Designing a minibinder against primosomal replication protein N

The binder covers a patch of strands and loops on primosomal replication protein N. At one part of the patch, a short loop presents a proline and an alanine, while the neighboring strands mix hydrophobic side chains with polar and charged ones.

The target sequence is: MIEGELVELEGLRYTPAGLARVAFKLRHSSMQQEAGMQRQVQCEIPALAIGEAAQQVSRLQPGQMVRAEGFLAQRSLKIAQLVLHIDNVTLR

The starting binder, a helical protein of 91 residues, is: DNNLYKAGEEFIDEFIDELQYFLPLSFSDMEKIDKFLINVVKDFFKGKMKYDEDTQKLIDFLIKRFPKVSPKLIIMLVKGFFKNLVKLLSQ

This is the structural model for those sequences.
């Protein structure tokens, strides 16, 4: 799971099979322990919600802090970029 | 029509990506599905598309290939795709 600010929220779309689909990014910032030392982490994670999760995300607004759960997968077989596929998202 | 043909190809690519969400497609599986659906699009523009037959062929292939996946899910995905493909190509 990961927490972040919801940014670049795209409008609700539908997949070729007719499932709801919403794409967005999570802007994450945290302090992590690495080799016994604290380090700042900042990143933007592309995310994708399909089905019921997409309809829930579509009602959120950019700038809201969320806690996202899901799994990582490549954008496609041709594109190695990782995307977070949303199982659940909640406001923080 | 060249723009619609290209839109059909992109729609097929998106569908194959969607199928990977639910089915453990091999690279060979994806190539077979892509080739089959490209031919369906070509046949559409030639007035030769056999909607019910082409729909059933893909359903049968996927059900046979993935016996552990719900047939109802496969049927829903494929029927939804074909309906929306024709809608896209018919504009």
């Amino acid at each position: 799971m990961i927490e972040g600010e919801l940014v670049e929220l795209e409008g609700l779309r539908y997949t070729p099979a007719g499932l709801a689909r919403v794409a967005f990014k999570l802007r994450h910032s945290s302090m992590q322990q690495e080799a016994g030392m604290q380090r700042q982490v900042q990143c933007e994670i592309p995310a994708l919600a399909i089905g019921e999760a997409a309809q829930q995300v579509s009602r959120l607004q950019p700038g809201q802090m969320v806690r996202a759960e899901g799994f990582l997968a490549q954008r496609s077989l041709k594109i190695a970029q990782l995307v977070l596929h949303i199982d659940n998202v909640t406001l923080r | 029509d060249n723009n619609l043909y290209k839109a059909g190809e992109e729609f097929i690519d998106e569908f194959i990506d969607e199928l990977q969400y639910f089915l453990p497609l091999s690279f060979s599986d994806m190539e077979k599905i892509d080739k089959f659906l490209i031919n369906v699009v070509k046949d559409f523009f030639k007035g030769k598309m056999k909607y019910d037959e082409d729909t059933q062929k893909l359903i049968d292939f996927l059900i046979k290939r993935f016996p552990k996946v719900s047939p109802k899910l496969i049927i829903m995905l494929v029927k939804g795709f074909f309906k929306n493909l024709v809608k896209l190509l018919s504009q």

All structures and binding effects here are computed, and none has been checked by experiment. Each design is made from the baseline, meaning the best design so far, and compared with it.

1. What happens when Y21K is paired with G80W? Binder Y21, in helix 1, rests against target I50 and H85 and hydrogen-bonds to the histidine, while binder G80, in helix 4, grazes target P16 and A17. The modelled interface deteriorates sharply. No reliable bound arrangement emerges, so the cause is an inference: tryptophan may crowd the target loop, and lysine may be a poor substitute for a ring.

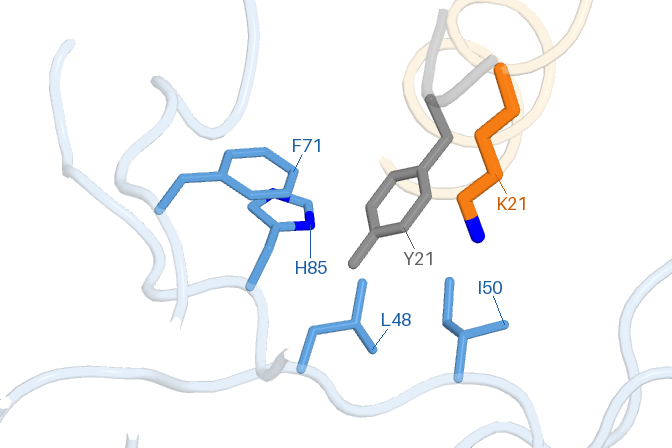
Y21K is shown with target L48, I50, F71 and H85, with the old side chain gray, the new one orange and the target's residues blue. These views use one predicted model apiece and draw its polar contacts as dashes; the description keeps to bonds found in a majority of the models.

2. How about Y21S with L77M? This removes the same ring from target I50 and H85, and changes a helix 4 leucine that lies against target A17. Predicted binding stays about the same, and neither mutation is kept. The serine makes no lasting contact, while the methionine still meets A17. The tyrosine seems dispensable here, unless the methionine offsets its loss.

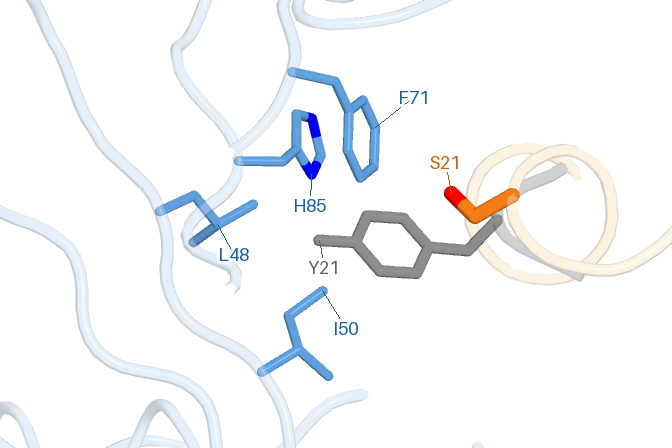
Y21S is shown with target L48, I50, F71 and H85.

3. What do E14R and N84L do together? Binder E14 leans on target P16 from helix 1, and binder N84 hydrogen-bonds to that proline's backbone from helix 4. The predicted effect is strongly negative, and the binder cannot be placed with confidence. A leucine side chain cannot supply the hydrogen bond, and arginine reverses a charge near the target's own arginines, so either could be responsible.

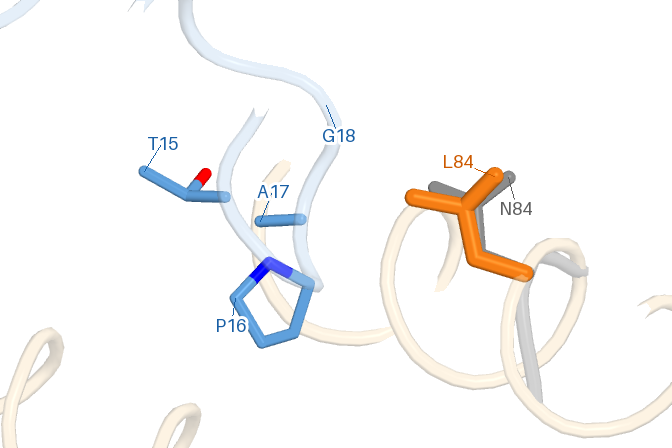
N84L is laid onto the earlier design's pose beside target T15, P16, A17 and G18.

4. Binder F11 and F15, a turn apart in helix 1, both press against target P16, so what follows from F11D and F15L? Computed binding goes down steeply, leaving no trustworthy contacts to inspect. Aromatic faces pair well with proline rings, and a carboxylate and a smaller aliphatic group probably cover this one poorly.

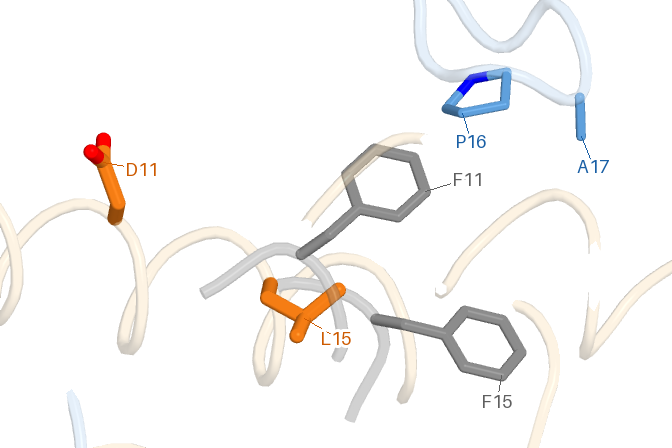
F15L and F11D appear beside target P16 and A17.

5. What if two other binder residues touching target P16 become tyrosine, through E14Y and F81Y? The pair is computed to be highly unfavorable, and the binding geometry is uncertain. Position 14 trades its negative charge for bulk, while position 81 gains a hydroxyl that may be costly to bury. Their effects cannot be separated.

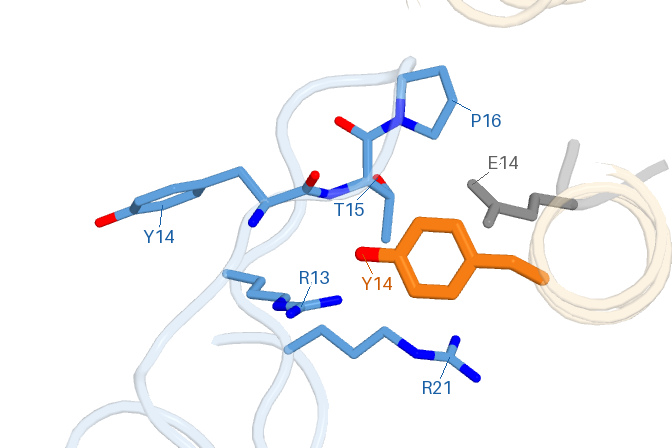
The binder's E14Y is drawn with target R13, Y14, T15, P16 and R21.

6. How does the binder respond to E18R and F27H? Its E18, in helix 1, sits against target T15 and A17, hydrogen-bonding to the threonine and to the alanine's backbone. Its F27, in helix 2, only brushes target L77. This design is predicted to bind far more weakly and has no dependable placement. Arginine cannot accept hydrogen bonds as glutamate does, which is a plausible cause, though the histidine may contribute.

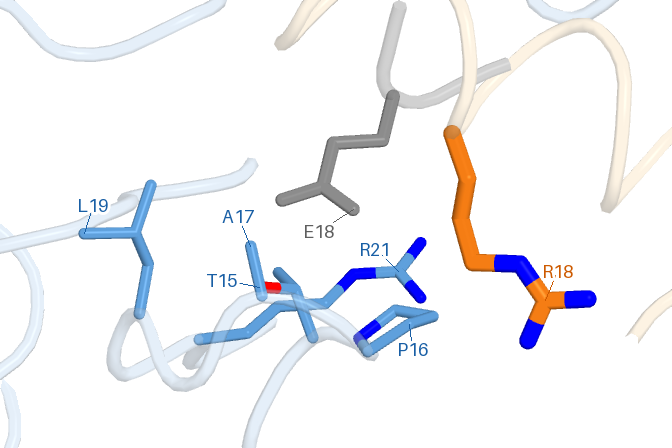
E18R is shown among target T15, P16, A17, L19 and R21.

7. What comes of F15Y with L77M, at binder positions touching target P16 and A17 respectively? The modelled interface deteriorates severely, and no clear complex results. Since L77M appears in design 2 without a net loss, suspicion falls on the tyrosine, whose hydroxyl may lack room or a polar partner.

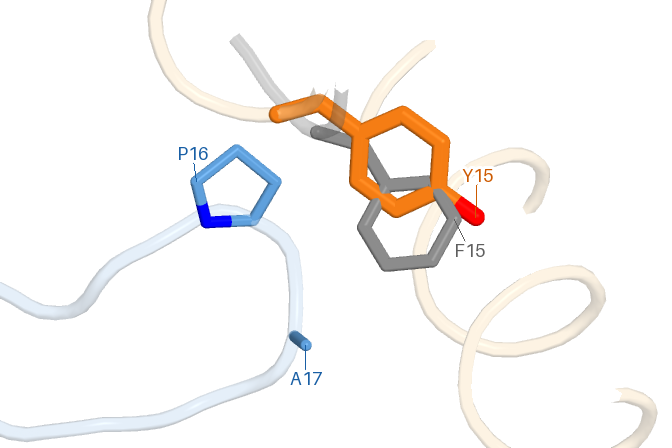
F15Y appears next to target P16 and A17.

8. Where do Y21W and F81K lead? One enlarges the binder ring lying against target I50 and H85, and the other replaces a ring on target P16 with a charged chain. Computed binding goes far down, with the new contacts unresolved. Lysine could disrupt the hydrophobic cover over the proline, or tryptophan could be too large for its site.

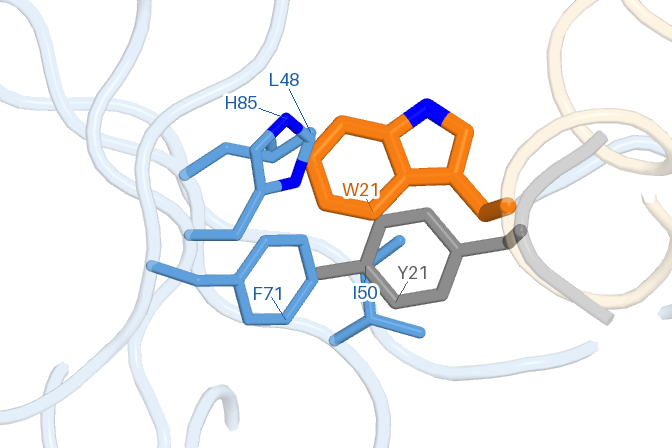
Y21W is laid onto the earlier design's pose with target L48, I50, F71 and H85.

9. What about two positive charges, F15R and E18K? The original binder residues supply a ring against target P16 and hydrogen bonds to target T15 and A17. The predicted effect is large and negative. There is no credible bound structure to examine, but the likely cost is losing both an aromatic face and a hydrogen-bond acceptor at the same loop.

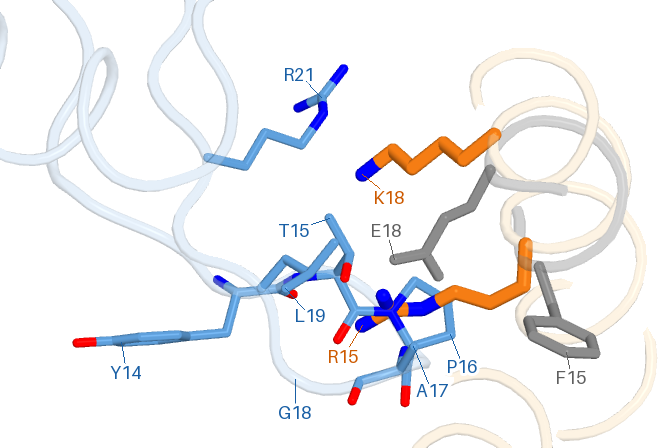
E18K and F15R are laid onto the earlier design's pose near target Y14, T15, P16, A17, G18, L19 and R21.

10. How do F15E and G80S fare? Binder F15 rests on target P16, and binder G80 lies at the fringe of P16 and A17. The combination is computed to be very unfavorable, again without a settled placement. With either charge at position 15 accompanying a large loss, a need for nonpolar packing is the simpler explanation, although serine may also crowd the loop.

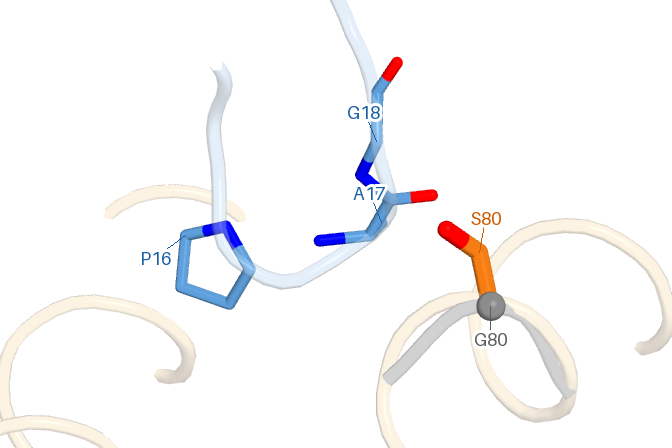
G80S is laid onto the earlier design's pose beside target P16, A17 and G18.

11. What happens with D17E and L77M? Binder D17, in helix 1, only skims target S76, and binder L77 contacts target A17. The modelled interface improves greatly, and this design becomes the baseline, carrying both mutations forward. Binder E17 forms a salt bridge with target R21 and lies against target L48, while M77 keeps the alanine contact. Nearby, binder Q20 gains a hydrogen bond to the backbone of target Q74, and binder Y21 adds packing on target L48 and A49 but gives up its hydrogen bond to H85. Glutamate's extra methylene probably provides the reach for the new charge pair. Design 2 suggests that methionine does less, though neither mutation is tested alone.

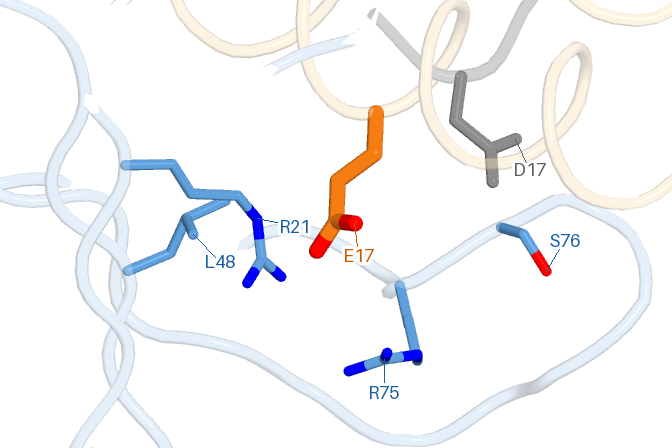
D17E is shown with target R21, L48, R75 and S76.

12. What do D43K and M76F bring? Binder D43, in helix 2, has no persistent contact with the target, and binder M76, in helix 4, touches target L19. Computed binding is essentially unchanged, so the baseline stays. The lysine also remains out of steady contact, and phenylalanine takes over at L19, apparently an even exchange of hydrophobic groups.

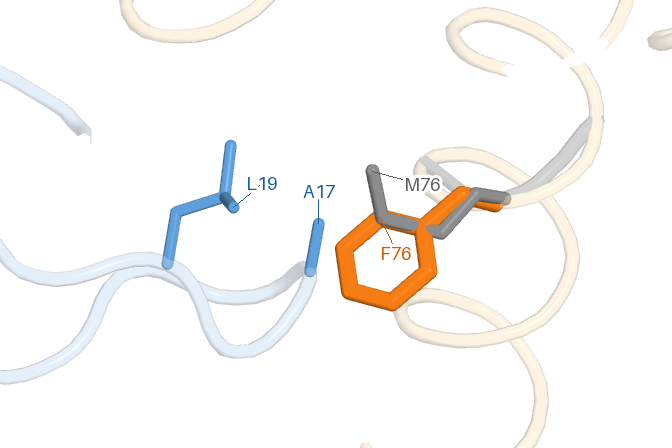
M76F is drawn beside target A17 and L19.

13. What if M76F comes with E17L instead? Binder M76 meets target L19, while binder E17 pairs with target R21 and rests on L48. The design is predicted to bind much more weakly. Phenylalanine holds the L19 contact, but the new leucine lies against target R75 and S76, and the salt bridge is gone. Binder Q20 loses its bond to target Q74, and binder Y21 loses both its packing on target A49 and a hydrogen bond to the backbone of I50. Given design 12, E17L is the likely cause, suggesting that the glutamate positions this stretch of helix.

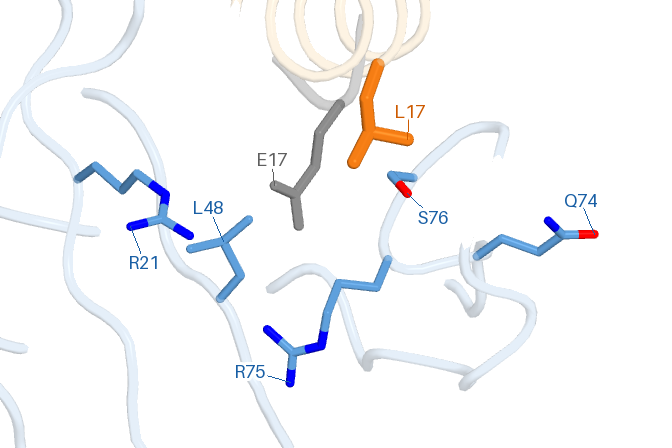
E17L is shown with target R21, L48, Q74, R75 and S76.

14. How do E17W and G80M play out? They replace the binder glutamate engaging target R21 and L48, and the glycine that grazes target P16 and A17. The predicted effect is strongly negative, with no convincing bound arrangement. Tryptophan cannot form the salt bridge, and methionine may need space that the loop does not leave.

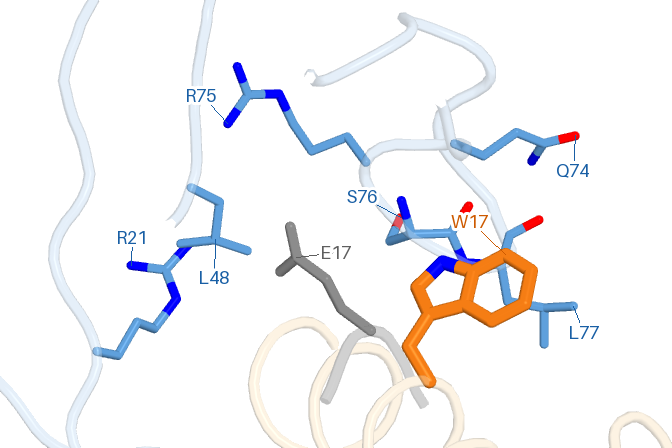
E17W appears among target R21, L48, Q74, R75, S76 and L77.

15. What results from Y21H with M76F? In this baseline, binder Y21 contacts target L48, A49, I50 and H85 and hydrogen-bonds to the backbones of I50 and I86, while binder M76 touches target L19. The design is predicted to bind more tightly, and both mutations enter the baseline. Binder H21 nestles against target A49, I50, H85 and I86, hydrogen-bonding to H85 and the I86 backbone, and F76 stays on target L19. Position 21 gives up L48 and the I50 backbone bond, and a salt bridge from binder D13 to target K78 is lost. The compact polar ring probably suits this site better, since M76F brings no evident gain in design 12, though the two may cooperate.

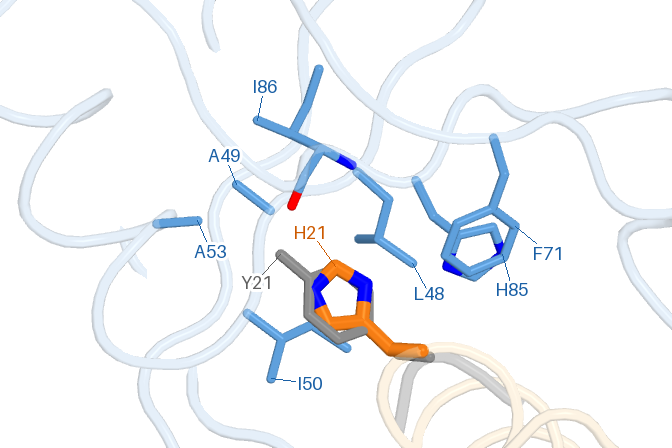
Y21H is shown with target L48, A49, I50, A53, F71, H85 and I86.

16. What is the effect of H21V and L23M? Binder H21 combines packing and hydrogen bonds around target H85 and I86, whereas binder L23 sits in a loop without steady target contact. Computed binding goes down sharply, and the baseline stands. Valine reaches only target I50, and M23 finds no partner. The binder also loses the E17 salt bridge to target R21, the Q20 bond to target Q74 and the M77 contact with target L19. A short, branched side chain may let helix 1 shift. The tolerance of serine in design 2 could reflect a baseline that has not yet gained those contacts.

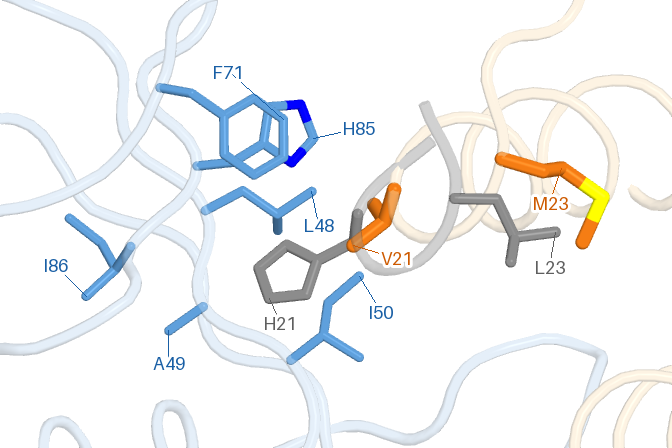
H21V and L23M are drawn with target L48, A49, I50, F71, H85 and I86.

The best overall is design 15, which carries D17E, Y21H, M76F and L77M and is predicted to bind far more tightly than the start, with a confidently modelled interface.

Its sequence is: DNNLYKAGEEFIDEFIEELQHFLPLSFSDMEKIDKFLINVVKDFFKGKMKYDEDTQKLIDFLIKRFPKVSPKLIIFMVKGFFKNLVKLLSQ

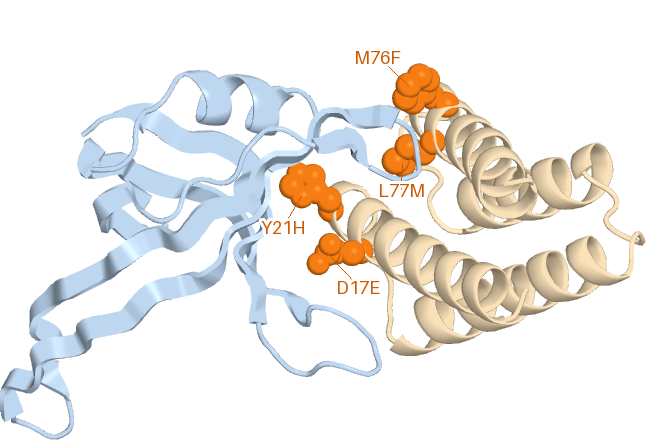
The whole final complex is shown with the target pale blue, the binder pale orange and the side chains that differ from the start as orange spheres.

So what does this target want from a binder? Around target P16 and A17, the predictions favor keeping binder F11, F15 and F81 as a nonpolar cover, E18 and N84 as hydrogen-bond partners, and a tiny G80. Binder E14 adds proline contact and a salt bridge to target R13. Every design altering this group fares much worse, although paired mutations leave the individual contributions uncertain.

Along the strands, the predictions favor glutamate at binder position 17, which reaches target R21 and R75 in the final model, and histidine at 21, which both packs and hydrogen-bonds at target H85 and I86. Binder Q20 supports them through the backbone of target Q74. Hydrophobic side chains at binder positions 22, 76 and 77 cover target L19, while binder F27, M30 and E31 meet target L77.

The predictions argue against adding charge or hydroxyls to the phenylalanine cluster, enlarging position 80, giving up the acids at 14, 17 and 18, or shrinking position 21 to valine once its neighboring contacts are in place.